# Side-chain swaps in a minibinder against a Eubacteriales response regulator

An asparagine on a target helix hydrogen-bonds to neighbouring strands of this 94-residue minibinder. The target sequence comes from a Eubacteriales response regulator containing a CheY-like receiver domain and a GGDEF domain, and may represent just one domain of that protein.

Target: MSHYLDKLKAGGVDVSGTMDRFMNNEDLYKRILKKFLADTSFSDAAKAKEEGRDEDAQMYIHTLKGVSANLGLTPIFTITDEMMQHFRSDNLEAAYGLFDPLKETYDKFIKLINEI

Starting binder: SELEARLRARLAEFKREARRRLGEDEVSVAGDPLQASLPLAPLLIYDGDEAVFLSSYIGEDGRDEASAGAIVRSVDDLNAALAEFFARVEEARR

Modelled complex:
Amino acid sequence: MSHYLDKLKAGGVDVSGTMDRFMNNEDLYKRILKKFLADTSFSDAAKAKEEGRDEDAQMYIHTLKGVSANLGLTPIFTITDEMMQHFRSDNLEAAYGLFDPLKETYDKFIKLINEI
Amino acid sequence: SELEARLRARLAEFKREARRRLGEDEVSVAGDPLQASLPLAPLLIYDGDEAVFLSSYIGEDGRDEASAGAIVRSVDDLNAALAEFFARVEEARR
Repeated sequence: MSHYLDKLKAGGVDVSGTMDRFMNNEDLYKRILKKFLADTSFSDAAKAKEEGRDEDAQMYIHTLKGVSANLGLTPIFTITDEMMQHFRSDNLEAAYGLFDPLKETYDKFIKLINEI
Repeated sequence: SELEARLRARLAEFKREARRRLGEDEVSVAGDPLQASLPLAPLLIYDGDEAVFLSSYIGEDGRDEASAGAIVRSVDDLNAALAEFFARVEEARR
């Protein structure tokens, strides 16, 4: 197993489950994971929230949830999934209350992905 | 590119078809169109001369219950990957 996968696993990535989805192709996974650095769904969600565009914010969080599920970024997925549950129950305050922990987690993964 | 556009269009068609087959269409439209949580999370990532298809079937507890991935260089490749993925979804739903 490559050292970068060990770092990802220590950071909370479900490496074994995700590698099955990536056909056990470590080089492919790394390349695709690097493309996550160009993701704008979190920044778009944050901007939509600041501008009172609540439906757009929900759409961007839903996008981030799907991307994180496919890339095995479980901590991001867990928070965004909880946010979507709050959005579905029309509890904007609860959903937006998760933005700070989401940002912290998101930033940690951006840093980790930059280092591999 | 023309291939990327065709793949994206086919994926959009598949998402609508999956909603109809899984029986979530009327609930999603009526109560939650922007939060419409198709339990499917299909994704195409363009990578040079090819795309990578990834998909997850996300259960009610937020966990992956089925997943698939494939390198896609044509609409035919995508159709095969989608068929395989949906078969895994149906197995997970039993």

All structures and outcomes here are computed, and none is measured.

That asparagine, Asn70, initially bonds to the binder's Ala41, Ser55 and Ser56, while binder Asp47 and Asp64 form salt bridges with target Arg31 and Arg21, respectively. Every swap is made in the template, meaning the best binder so far.

## Y46E

Y46E leaves predicted binding about the same. Tyr46, on the binder's first strand, only grazes target Lys35, whereas Glu46 makes a backbone hydrogen bond to it. The added bond brings no evident benefit, and the template stays.

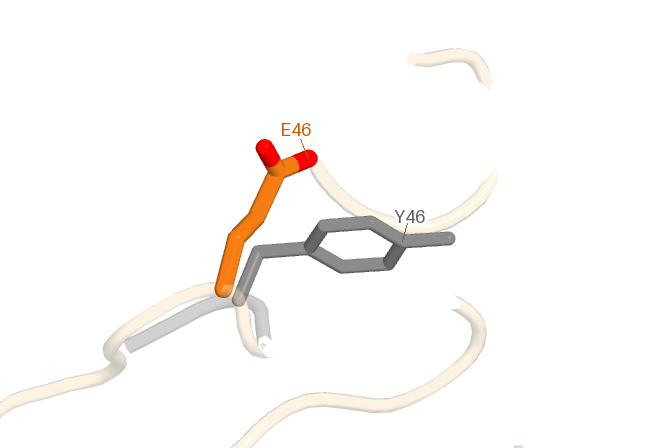
Y46E, with the old side chain gray and the new one orange; target residues, blue in other close-ups, are too distant to be drawn. Throughout, dashed lines are the polar contacts of just the one model drawn; some don't hold up in repeat predictions, and the text doesn't count them.

## L34E

With L34E, the modelled interaction is essentially unchanged. Neither leucine nor glutamate keeps steady contact with the target from this loop position, which may explain why the charge matters little. Leu34 remains.

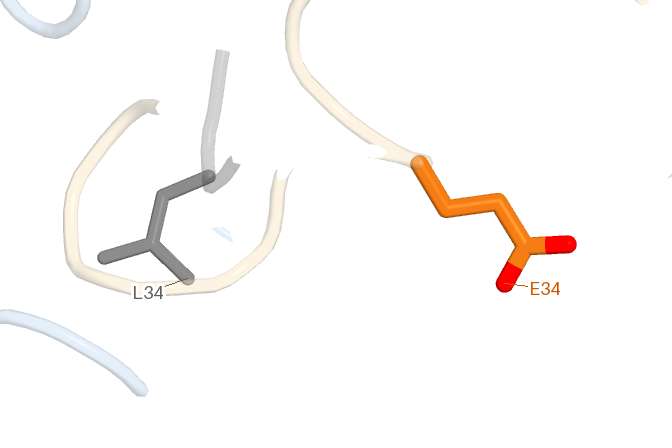
L34E, with the old binder laid onto the new pose and no target residue near enough to draw.

## L34I and L54F

Together, L34I and L54F are predicted to impair binding. In the template, Leu34 is disengaged, but second-strand Leu54 rests against target Arg21, Phe22 and Asn70. The variant cannot be placed reliably on the target. Crowding by the aromatic ring is plausible, although the swaps are not separated.

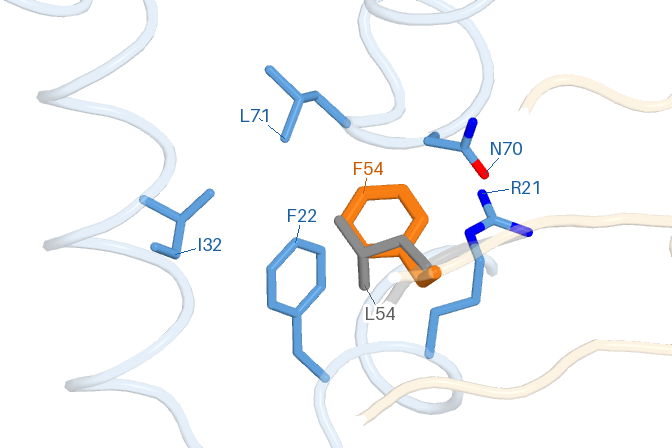
L54F among target Arg21, Phe22, Ile32, Asn70 and Leu71.

## A70V

A70V brings a predicted loss. The binder's Ala70, on the third strand, just brushes Met23 in a target loop. Valine leaves the binding arrangement uncertain, perhaps because its branched side chain needs more room.

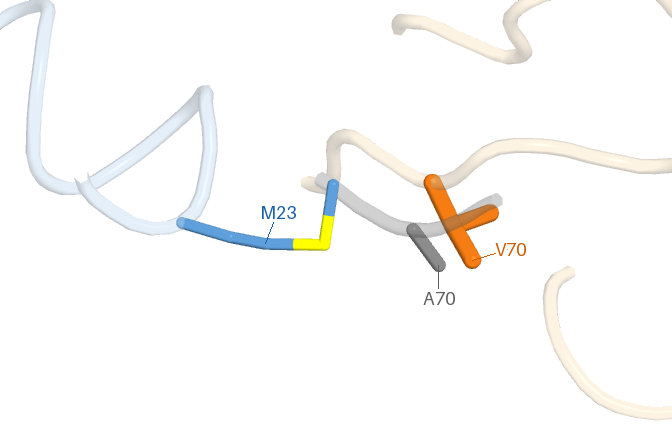
A70V beside target Met23.

## A70L

The modelled interaction also gets weaker with A70L. Leucine might extend alanine's light contact with target Met23, but no dependable complex emerges. Both larger hydrophobic residues fare worse, suggesting that this spot suits a small one.

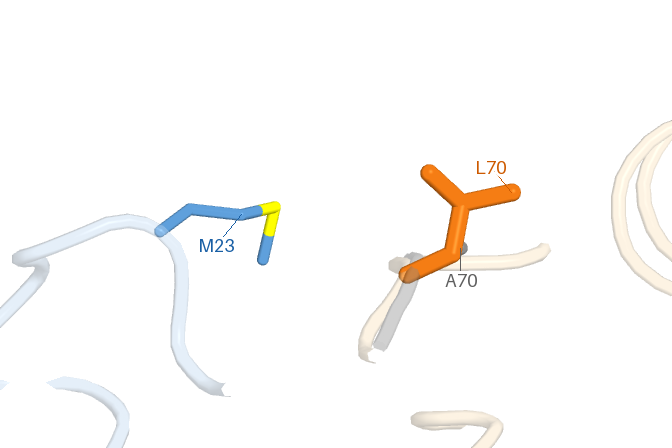
A70L beside target Met23.

## L34P and P39E

Combining L34P with P39E gives a large predicted gain. Neither original residue holds a steady contact. Now Pro34 nestles against target Gln58, Met84, Phe87 and Arg88. On the first strand, Glu39 lies against target His62 and Lys65, hydrogen-bonding to the former and forming a salt bridge with the latter.

The binder's loop joins in: Gly31 and Asp32 gain backbone hydrogen bonds to His62, and Pro33 meets target Met59. Moving the rigid proline may reshape this segment while glutamate supplies a complementary charge, but the credit belongs to the pair. Both swaps enter the template.

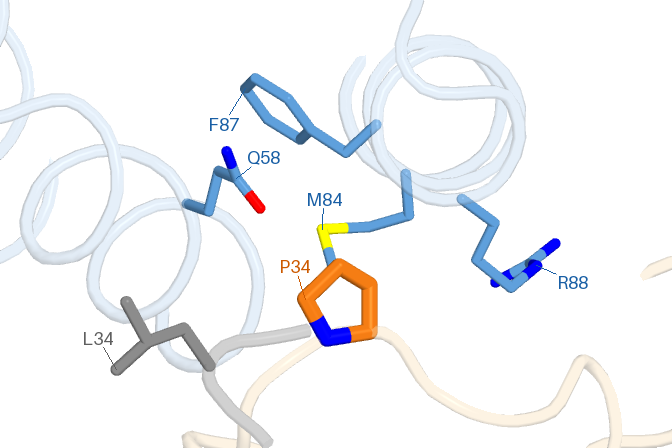
L34P near target Gln58, Met84, Phe87 and Arg88, with the old binder laid onto the new pose.

## E39W and S56A

E39W with S56A weakens the modelled interaction. Trp39 loses glutamate's hold on target His62 and Lys65, and Ala56 only skims target Arg21 and Asn70, lacking serine's hydrogen bonds to the asparagine. Binder Gly31 also loses its bond to His62. New contacts from binder Tyr46 and Asp47 apparently fail to compensate, and either swap could be responsible.

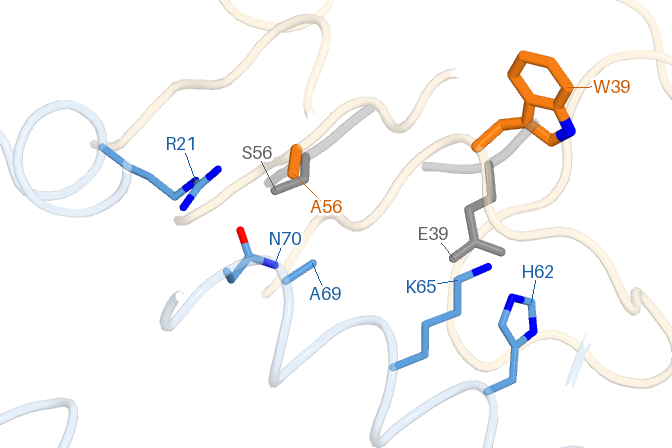
E39W and S56A with target Arg21, His62, Lys65, Ala69 and Asn70.

## A30K

A30K is predicted to impair binding. In the binder's loop, Ala30 scarcely reaches target His62 and Gly66, while lysine lies against target Thr63 and Gly66. This fuller contact does not explain the loss.

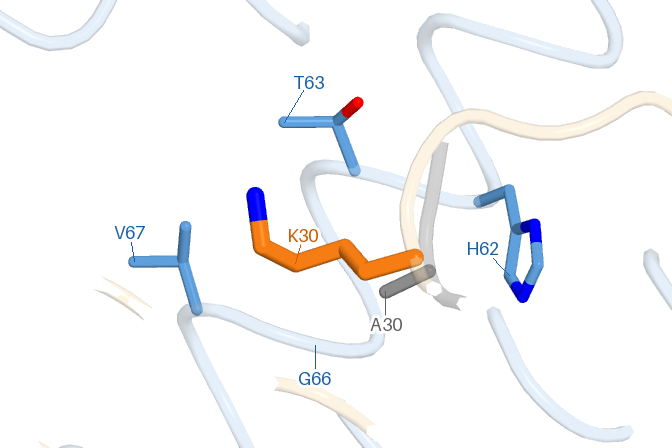
A30K facing target His62, Thr63, Gly66 and Val67.

## E39R

Reversing a charge with E39R produces a predicted loss. Arginine keeps none of glutamate's contacts with target His62 and Lys65, plausibly because the lysine repels it. Binder Leu38 now meets those residues, but Gly31, Pro33 and Pro34 each give up contact. This single swap supports keeping the acid at position 39.

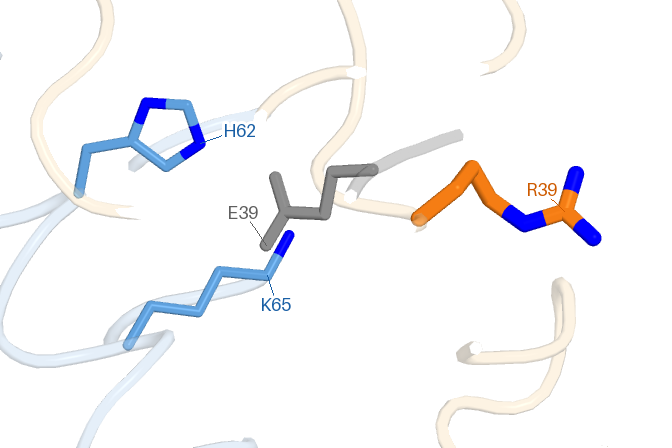
E39R near target His62 and Lys65.

## G31Y

With G31Y, the modelled interaction gets weaker. Tyrosine leans on target Thr63 in place of glycine's backbone hydrogen bond to His62. Polar contacts to target Arg88 and Lys35 appear elsewhere, but binder Pro34 leaves target Phe87 and binder Ala41 leaves target Gly66. The loop may need glycine's small size or flexibility to seat well.

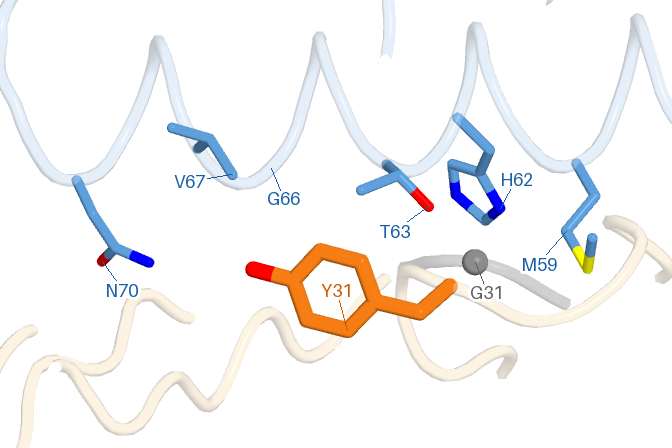
G31Y with target residues including Met59, His62, Thr63 and Gly66.

## I58L and S67T

The pair I58L and S67T is predicted to improve binding. On the second strand, Leu58 keeps isoleucine's contact with target Phe77 and also reaches target Ala69. On the third, Thr67 sits against target Arg21, as serine does. This variant alone cannot tell which swap helps, and both are carried into the template.

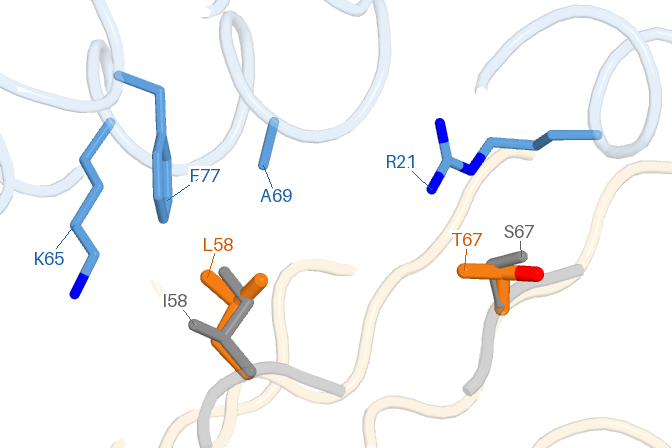
I58L and S67T with target Arg21, Lys65, Ala69 and Phe77.

## E39L and G69Q

A large predicted loss follows E39L with G69Q, and no trustworthy placement is found. Leucine cannot reproduce Glu39's polar bonds to target His62 and Lys65. Glutamine adds bulk where third-strand Gly69 lightly touches target Arg21 and Met23. Either change, or both, may matter.

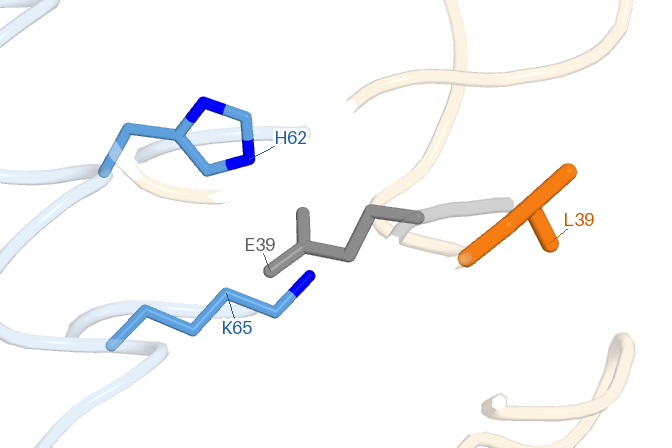
E39L near target His62 and Lys65.

## L54Y

L54Y makes the modelled interaction far weaker. Leucine's fit against target Arg21, Phe22 and Asn70 gives way to an uncertain complex. Together with the earlier phenylalanine-containing variant, this suggests that the site accommodates an aliphatic side chain better than a broad aromatic ring.

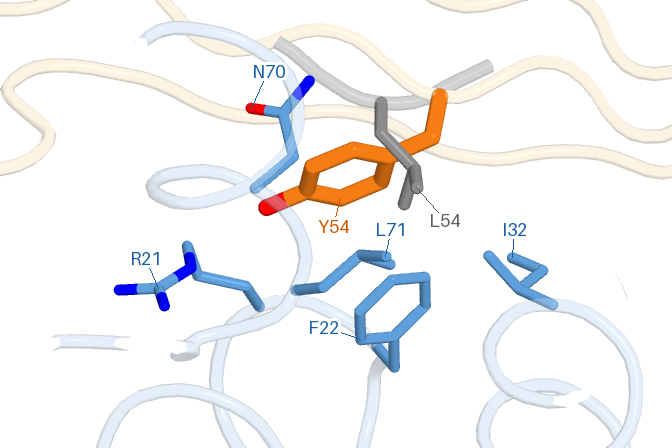
L54Y among target Arg21, Phe22, Ile32, Asn70 and Leu71.

## S55Q

S55Q is predicted to impair binding severely. Second-strand Ser55 makes a backbone hydrogen bond to target Asn70, whereas glutamine merely grazes Asn70 and Arg21. Binder Leu54, Ser56 and Thr67 also lose contacts with Arg21, despite gains elsewhere. The longer side chain may shift the strand, which would show how a swap can disturb even a backbone bond.

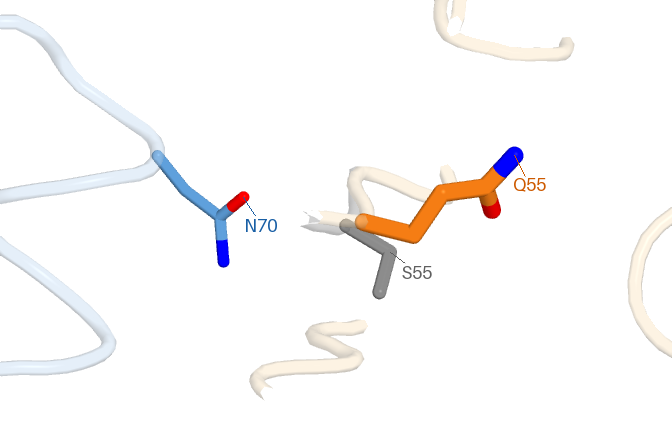
S55Q beside target Asn70.

## G31P and P34L

Pairing G31P with P34L gives a large predicted loss. Neither new residue engages the target steadily, so Gly31's bond to target His62 and Pro34's seat around target Met84 and Phe87 both disappear. Binder Glu39 and Leu58 lose some packing too. An altered loop shape is a likely cause, though neither swap is isolated.

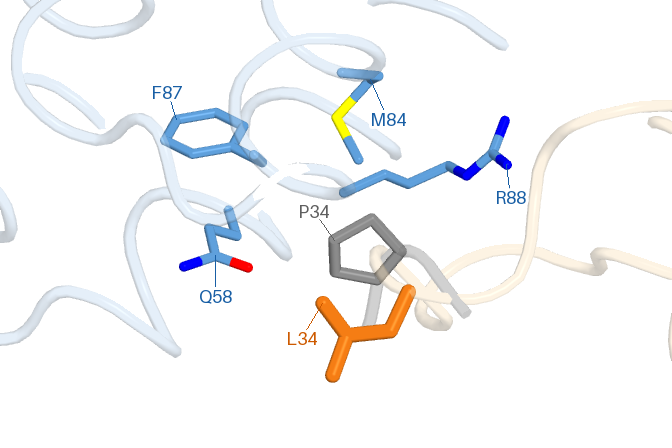
P34L with target Gln58, Met84, Phe87 and Arg88.

## L58I

The modelled interaction gets stronger with L58I, which is kept. Isoleucine retains target Phe77 but drops leucine's contact with target Ala69, so contacts do not explain the gain; its preference for strands might. This variant differs from the earlier Ile58/Ser67 template only by S67T, which points to threonine as the helpful half of that pair of swaps.

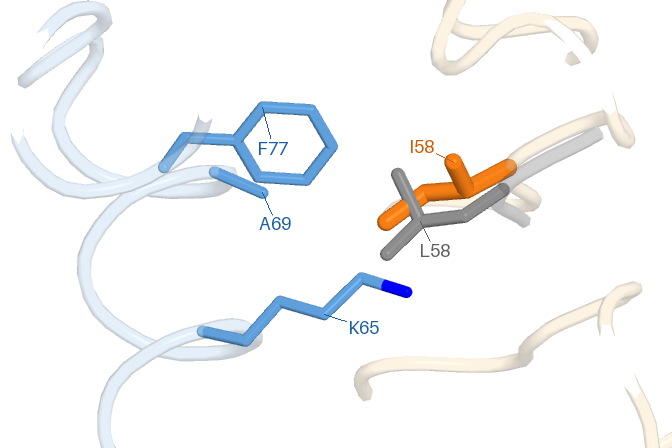
L58I near target Lys65, Ala69 and Phe77.

## What the target wants

The best design overall carries L34P, P39E and S67T. Its interface is confidently modelled, and its predicted binding is far better than the start's.

Final binder: SELEARLRARLAEFKREARRRLGEDEVSVAGDPPQASLELAPLLIYDGDEAVFLSSYIGEDGRDEATAGAIVRSVDDLNAALAEFFARVEEARR

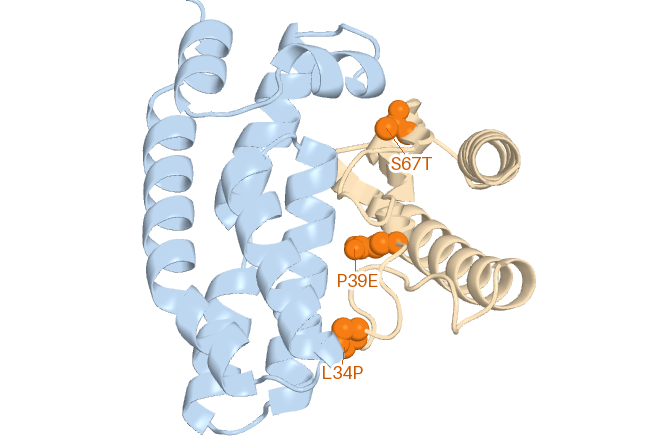
The final complex, with the target pale blue, the binder pale orange and side chains that differ from the start as orange spheres.

The predictions favor strands that hydrogen-bond to target Asn70 through binder Ala41, Ser55 and Ser56. Aliphatic side chains surround them: Leu43 on target Val67, Ile45 and Val52 on target Ile32, Leu54 on target Phe22, and Ile58 on target Phe77. Binder Thr67 is preferred to serine beside target Arg21.

Acidic binder residues match the target's positive charges, with Glu39 at Lys65, Asp47 at Arg31 and Lys35, and Asp64 at Arg21. A binder loop containing Gly31 and Pro34 extends the interface across target His62 and Phe87.

In the binder, the predictions disfavor larger residues at positions 30, 31, 55 and 70, an aromatic ring at 54, and loss of the acid at 39.